Student: A proline juts from a helix of our target, a cyclase from an Actinomycetes bacterium, and a nanobody is modelled against it.

The target sequence is: MSGHIMATLFIQHDVEDYDIWYAGYVSAEDLRQAHGYISKSLYRLEGSPNTIAAIHTFANRDQAAAFRDDPRLIERMHNIGVIGIPRVELYVEQE

The starting nanobody is: QVQLQESGGGLVQAGGSLRLSCAASGNPDRLSLIGWYRQAPGKEREFVAAINRALSTSYADSVKGRFTISRDNAKNTVYLQMNSLKPEDTAVYYCASSWPRYWGQGTQVTVSS

Folding the sequences together gives this model.
Amino acid sequence: MSGHIMATLFIQHDVEDYDIWYAGYVSAEDLRQAHGYISKSLYRLEGSPNTIAAIHTFANRDQAAAFRDDPRLIERMHNIGVIGIPRVELYVEQE
Amino acid sequence: QVQLQESGGGLVQAGGSLRLSCAASGNPDRLSLIGWYRQAPGKEREFVAAINRALSTSYADSVKGRFTISRDNAKNTVYLQMNSLKPEDTAVYYCASSWPRYWGQGTQVTVSS
């Protein structure tokens, strides 16, 4: 590849109510597109389905970091029923 | 590789004001977003306010209109001006770096009625 290294933002947290959270997650598409995300995936933990993992892929580290560091991300998570402190980690692609 | 030092906590009567400071140093990437959280006894740590290096801000609904977050990028210092304080604002206030979070040691804010 041309030296362009993709990045992934891994977000994991508990939610009070999945349906309320999911509606808020869908409504946040504008924020995701403002940062140019490439793809998104959602997972619910087997046996504990109110524990959510969300995975967002970006063309480069800087785009992923800008999304991670947008204060509107924290505000939206707080407002849609995320419980506690989310786990948010930026991973860079390895060969 | 990040150090965060909170200051400015104390005892104040309801309706009063306090200004918290968070002096930050270390890896600049981890200092792009800095937030304030608080934890009351027996409760989980909760979001209060955040600011990034571009000075974009966000607030928990419970503090909007009463608290103001600001930042001096030259000093890597973030401030939380807390006005119209209520007893339910009593907590240890923590400064936090960008994700993953590094946390300061906390500063106690106590609001008496």

Numbering each chain sequentially, without an antibody scheme, how do they meet?

Tutor: Every structure and binding outcome here is a computed prediction, not a measurement. That proline, target Pro71, lies against binder Leu33 in CDR1 and Asn52, Ser56 and Ser58 in CDR2. Binder Asp29 forms salt bridges with target Arg61 and Arg68. In CDR3, Trp99 rests on target Arg68, Ile74, Ile85, Pro86 and Val88.

Student: What do the nanobody mutations A50M and I51Y do?

Tutor: The modelled interaction gets much weaker. Originally, both CDR2 residues graze target Pro71, and Ala50 also brushes target Ile74. The variant has no reliable placement, perhaps because the larger side chains lack room.

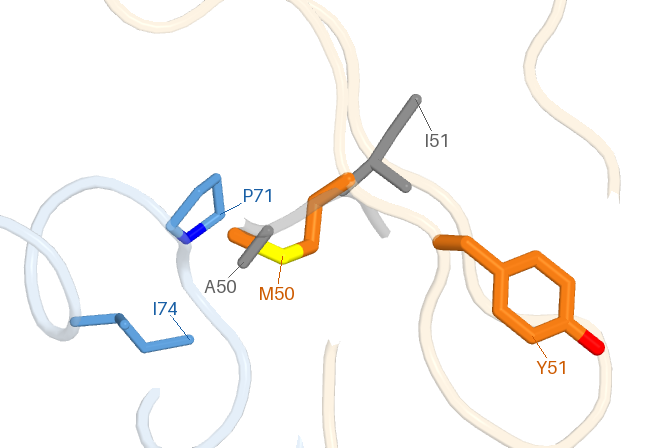
A50M and I51Y near target Pro71 and Ile74, with old side chains gray, new ones orange and target residues blue. Each close-up shows one of several predicted models, with close polar atoms joined by dashes; a bond that most other predictions lack is treated as absent in the text.

Student: And S32V with N52D?

Tutor: That pair comes out far behind in the prediction, with no dependable pose. Binder Ser32 skims target Asp69, while Asn52 hydrogen-bonds to that residue's backbone. An aspartate at 52 cannot normally donate such a bond and may be repelled.

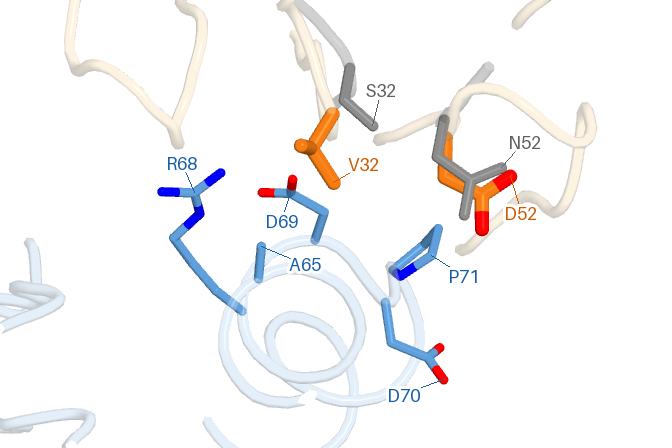
N52D and S32V overlaid on the earlier pose, near target Asp69 and Pro71.

Student: What about L33V, S58I and S98L?

Tutor: They are predicted to destabilize the complex greatly, leaving its geometry uncertain. Valine shortens Leu33, which covers target Asp69, Pro71 and Ile74. The serines hydrogen-bond to the target too, Ser58 to the Pro71 backbone and Ser98 to Asp69, so several losses could contribute.

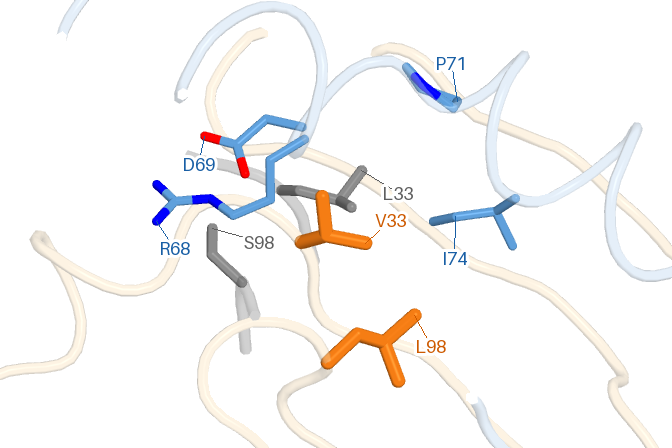
L33V and S98L beside target Asp69, Pro71 and Ile74.

Student: How does CDR2 take S56W, T57F and Y59D?

Tutor: The modelled interaction weakens sharply, and no clear pose emerges. Binder Ser56 and, faintly, Thr57 touch target Pro71, where aromatic rings may crowd. Tyr59 brushes target Glu75, which could repel an aspartate.

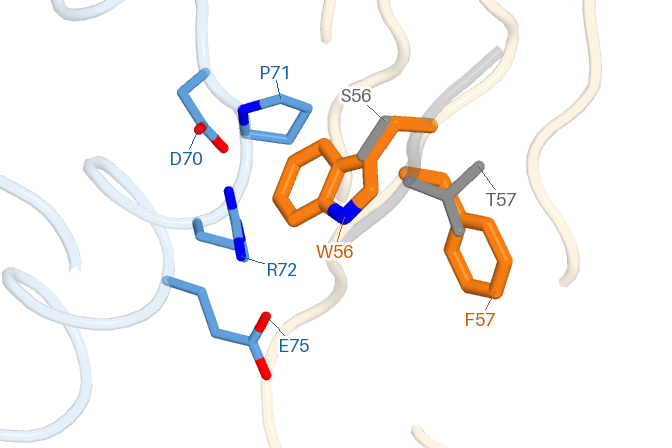
S56W and T57F overlaid on the earlier pose, near target Pro71 and Glu75.

Student: Suppose the mutations are N52L, W99N and P100F?

Tutor: This variant falls far behind in the prediction and cannot be placed reliably. It gives up Asn52's hydrogen-bonding amide and Trp99's broad ring, either plausibly costly. Binder Pro100 only grazes target Val88 beforehand.

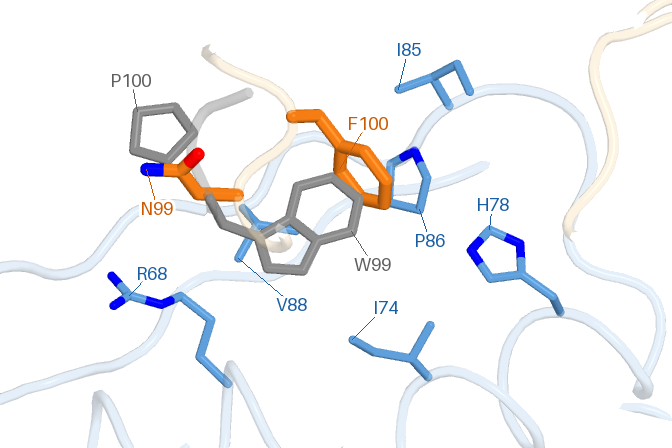
W99N and P100F near target Ile74, Ile85 and Val88.

Student: What happens with S32N, W99Y and P100E?

Tutor: The modelled interaction is essentially unchanged, so the start remains the best design so far. Asn32 gains a hydrogen bond to target Asp69, while Tyr99 keeps the tryptophan's partners except target Ile85, which Glu100 merely brushes. Binder Asn52 slips off target Pro71. Gains and losses may cancel.

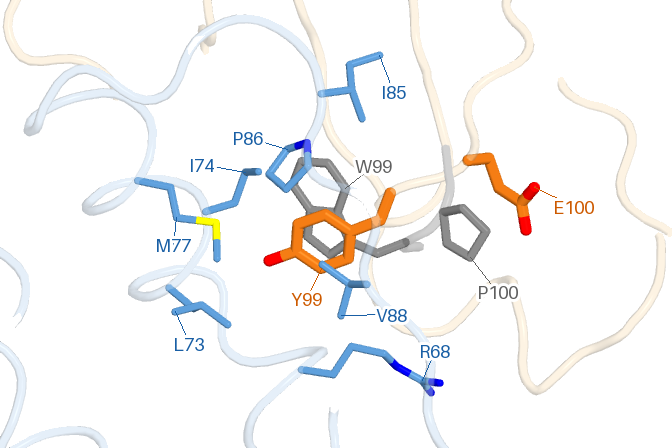
W99Y and P100E near target Ile74 and Ile85, with the old binder overlaid on the new pose.

Student: And L33K with Y59H?

Tutor: They are predicted to destabilize the complex severely, with no trustworthy pose. Lysine puts a charge where Leu33 meets nonpolar target Pro71 and Ile74. That seems costlier than altering Tyr59's faint contact with target Glu75, though neither mutation is isolated.

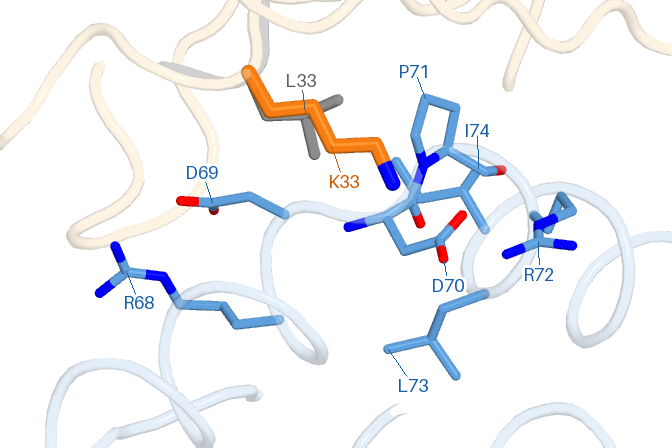
L33K overlaid on the earlier pose, near target Pro71 and Ile74.

Student: How do I51F and S56T fare?

Tutor: They come out far behind in the prediction. Binder Ile51 skims target Pro71 and Ser56 rests against it, but the variant's position is unresolved. The contacts don't explain so large a drop.

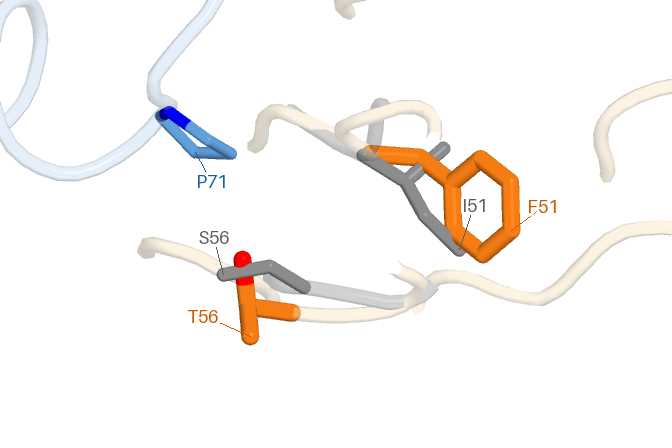
S56T and I51F overlaid on the earlier pose, beside target Pro71.

Student: What if W99Y comes with S32K?

Tutor: The modelled interaction gets far weaker. Lys32, like the serine, only grazes target Asp69, forming no salt bridge. Tyr99 holds target Arg68, Ile74 and Val88 but loses Ile85 and Pro86. The same tyrosine is tolerated alongside S32N and P100E, so its companions seem to matter.

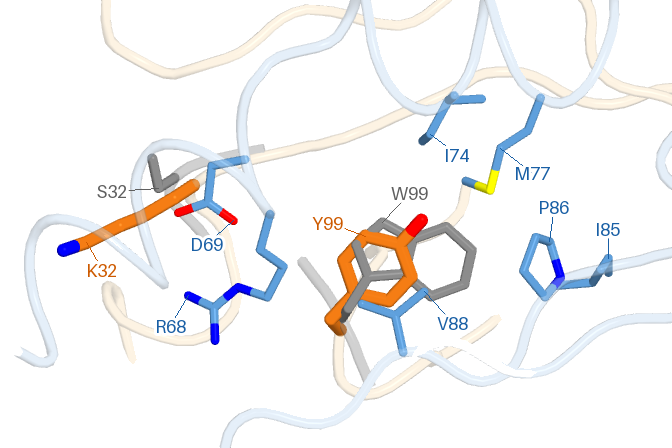
W99Y and S32K near target Arg68, Asp69 and Val88.

Student: What comes of L33Y, N52V and S98N?

Tutor: A large predicted destabilization, without a settled pose. Tyrosine may be too bulky for Leu33's place against target Pro71 and Ile74, and the other mutations replace residues that hydrogen-bond to target Asp69.

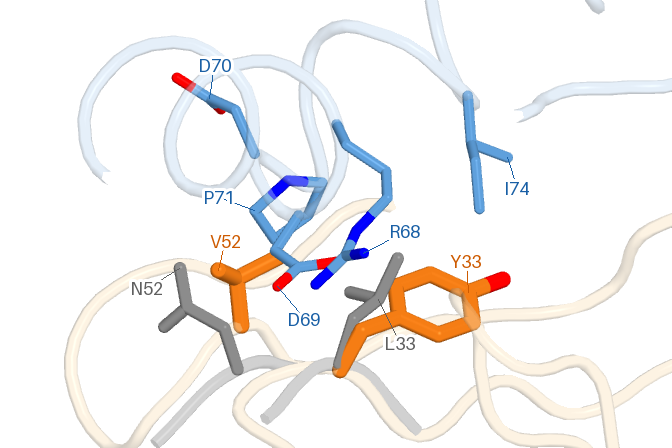
L33Y and N52V overlaid on the earlier pose, near target Asp69, Pro71 and Ile74.

Student: And L33I with A50D?

Tutor: The variant lands far behind in the prediction, its placement uncertain. Both original residues face target Pro71 and Ile74. Isoleucine branches closer to the backbone than leucine and aspartate brings charge, so either might fit that nonpolar surface poorly.

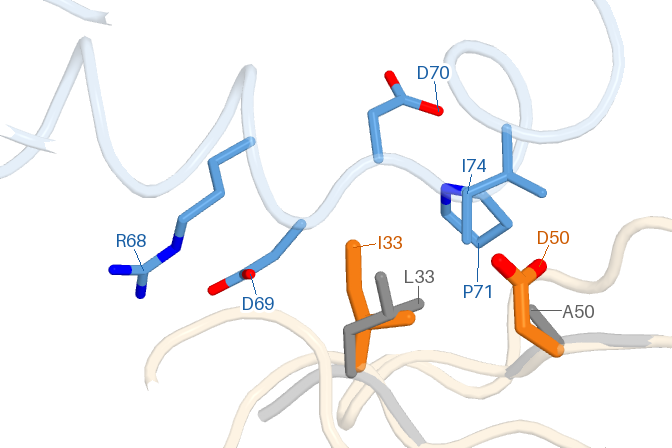
L33I and A50D overlaid on the earlier pose, near target Pro71 and Ile74.

Student: How about L33F with P100V?

Tutor: The modelled interaction becomes much weaker, with no credible pose. Phenylalanine may overfill Leu33's spot beside target Pro71. Pro100 hardly touches target Val88, but replacing it could loosen CDR3.

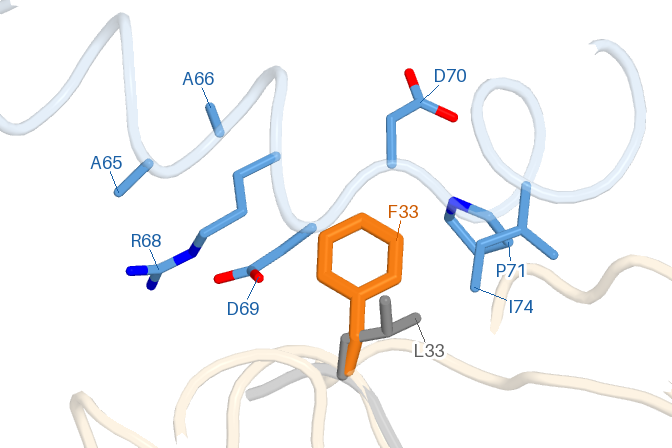
L33F overlaid on the earlier pose, near target Asp69, Pro71 and Ile74.

Student: What do L33I, S58Y and W99M do together?

Tutor: They are predicted to destabilize the complex heavily. Leu33 and Ser58 both meet target Pro71, and flexible methionine may not replace Trp99's flat face against target Ile74 and Val88. Without a reliable pose, the cause stays open.

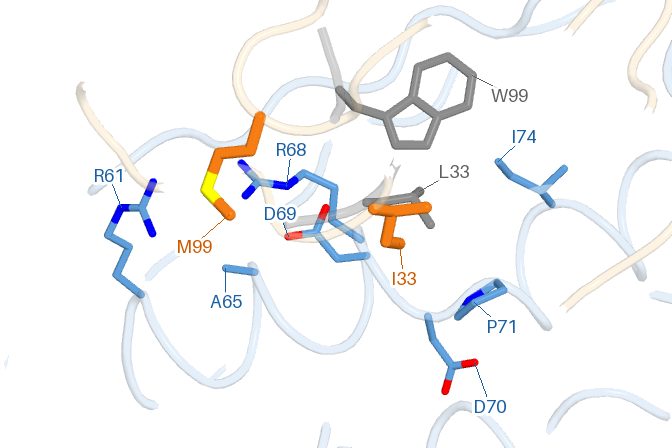
W99M and L33I overlaid on the earlier pose, near target Arg68, Pro71 and Ile74.

Student: And A50L, T57I and S58N?

Tutor: These come out behind in the prediction, and the nanobody sits differently. Leu50 presses on target Ile74 and Ile85, while Ile57 brushes that same Ile74. Asn58 trades the serine's hydrogen bond to target Pro71 for bonds to target His78 and the backbone of Ile74 and Glu75. New contacts need not make a better fit, and the start is still the best design so far.

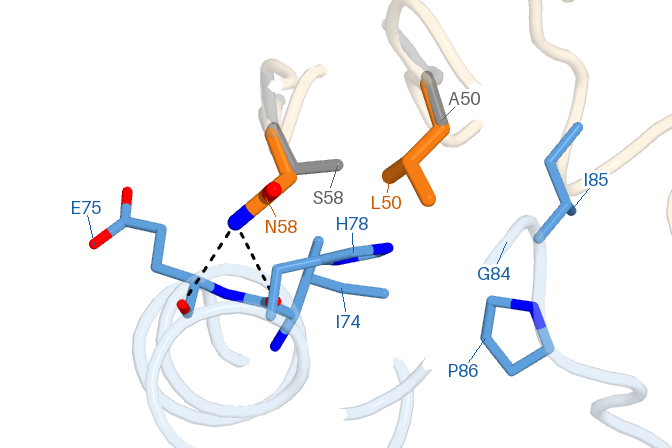
S58N and A50L near target Ile74, His78 and Ile85, with the old binder overlaid on the new pose.

Student: What about P28E with S58L?

Tutor: The modelled interaction gets stronger, making this the best design so far, and both mutations carry forward. Leu58 gives up the serine's hydrogen bond but lies along target Pro71, Arg72 and Glu75, whose hydrocarbon portions may suit it. Position 28 makes no lasting contact before or after, though an indirect effect is possible.

Elsewhere, binder Trp99 gains a hydrogen bond to the target's Arg68 backbone, and binder Arg101 replaces Tyr37 against target Ile85. Binder Asn52 shifts its packing from target Pro71 to Asp69, and binder Phe47 leaves target His78.

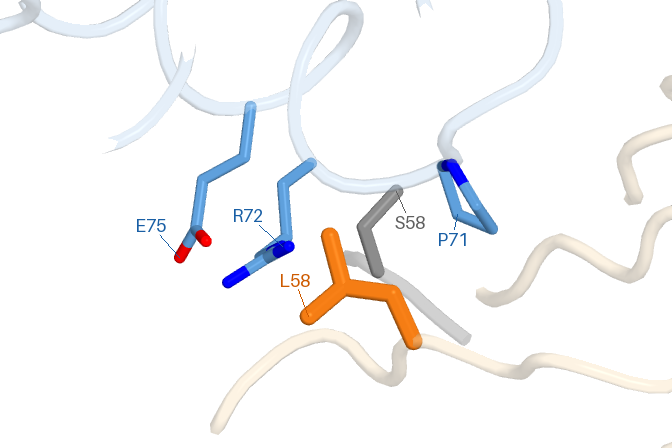
S58L beside target Pro71, Arg72 and Glu75.

Student: From there, what do D29N, L33M and S98K do?

Tutor: They fall far behind in the prediction, with no dependable pose. Asparagine removes the charge behind Asp29's salt bridges to target Arg61 and Arg68. Methionine reshapes Leu33's contact, and lysine adds charge where Ser98 now grazes target Ile74. Any of these could hurt.

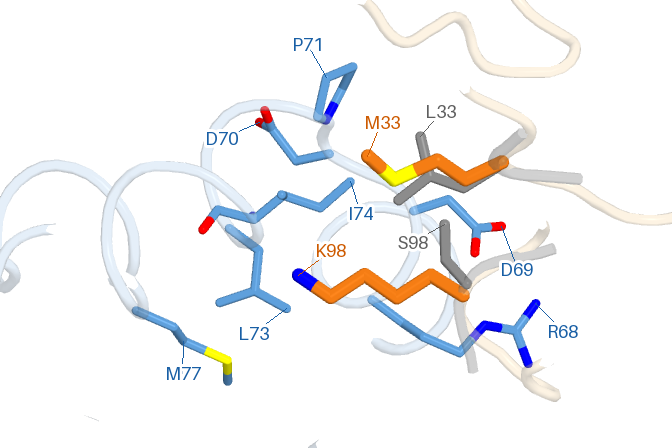
L33M and S98K overlaid on the earlier pose, near target Asp69, Pro71 and Ile74.

Student: How about L58S, S98G and P100L?

Tutor: They are predicted to stabilize the complex, giving a new best design so far. The restored Ser58 leaves target Arg72, stays against Pro71 and Glu75, and hydrogen-bonds to the latter. Leu100 reaches target His78 and Ile85, where the proline has no steady contact. Gly98 loses the serine's light touch on target Ile74 but may let CDR3 adjust.

In the framework, Tyr37 gains a hydrogen bond to target His78, and binder Phe47 moves from target Ile74 to Glu75. Binder Trp99 stops packing against target Arg68. Leu100's nonpolar coverage is a plausible reason for the gain, but no variant isolates it.

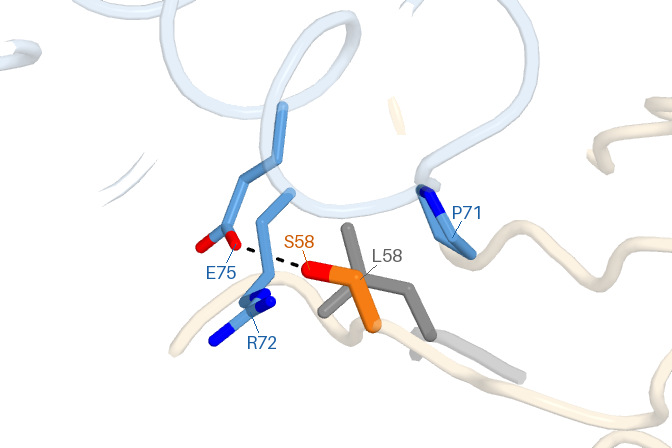
L58S beside target Pro71, Arg72 and Glu75.

Student: On that design, what do S56Y and S58V change?

Tutor: The variant comes out about level in the prediction and is not kept. Tyr56 rests on target Pro71 as the serine does. Val58 exchanges the hydrogen bond to target Glu75 for contact with target Arg72, and binder Asp61 no longer sits near the like-charged Glu75. These effects may balance.

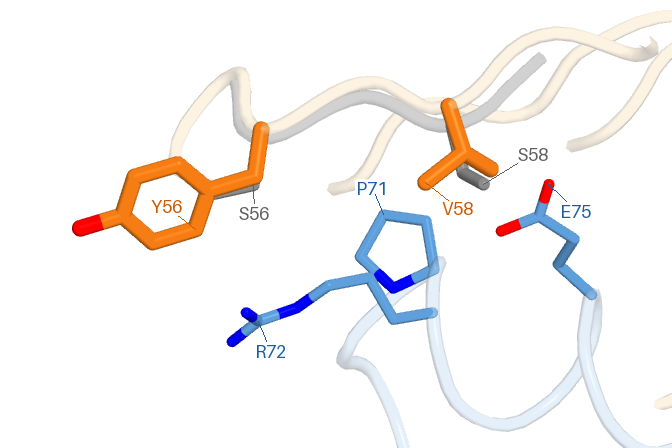
S58V and S56Y beside target Pro71, Arg72 and Glu75.

Student: And S58I, W99V and L100F?

Tutor: The modelled interaction gets much weaker. Trp99 spans target Leu73, Ile74, Met77, Pro86 and Val88, whereas valine reaches only target Arg68 and Val88 and loses the backbone hydrogen bond. Phe100 touches target Ile74 instead of His78 and Ile85, and binder Ile58 lacks the serine's bond to target Glu75. Losing the tryptophan probably matters, though its share is unknown.

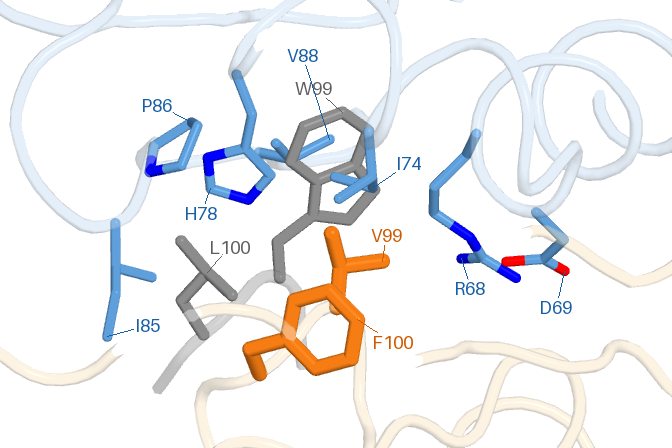
W99V and L100F near target Ile74, His78, Ile85 and Val88.

Student: Which design is best overall?

Tutor: The one carrying P28E, S98G and P100L, with serine back at 58. It comes out far ahead of the start in the prediction, and its interface is modelled with confidence.

Its sequence is: QVQLQESGGGLVQAGGSLRLSCAASGNEDRLSLIGWYRQAPGKEREFVAAINRALSTSYADSVKGRFTISRDNAKNTVYLQMNSLKPEDTAVYYCASGWLRYWGQGTQVTVSS

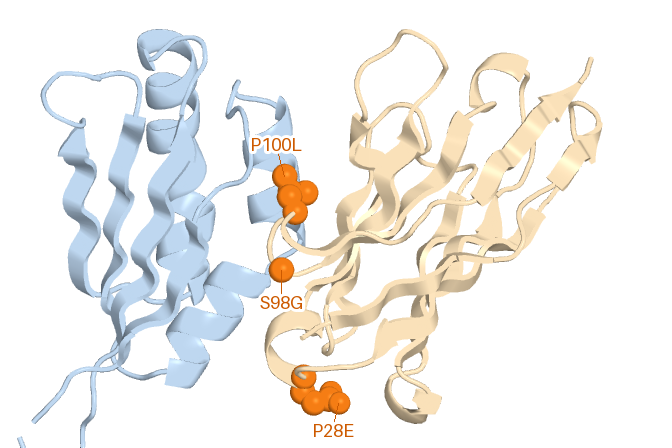
The final complex, target pale blue and binder pale orange, with side chains that differ from the start as orange spheres.

Student: So what does this target want from a binder?

Tutor: The predictions favor a large aromatic at binder position 99, over the target's nonpolar patch around Ile74, Met77 and Val88. They favor leucine at 100 against target His78 and Ile85, in the company of binder Gly98 and Glu28, whose separate contributions are unknown. Binder Asp29 supplies a negative charge for target Arg61 and Arg68, and binder Leu33 fits target Pro71 and Ile74. Binder Asn52 and Tyr37 offer hydrogen bonds to the target's Asp69 backbone and His78, respectively. Position 58 can take serine, leucine or valine, depending on context.

The predictions argue against replacing binder Leu33 or Asn52, enlarging Ala50 or Ile51, or removing the aromatic ring at 99, although each warning rests on variants with more than one mutation.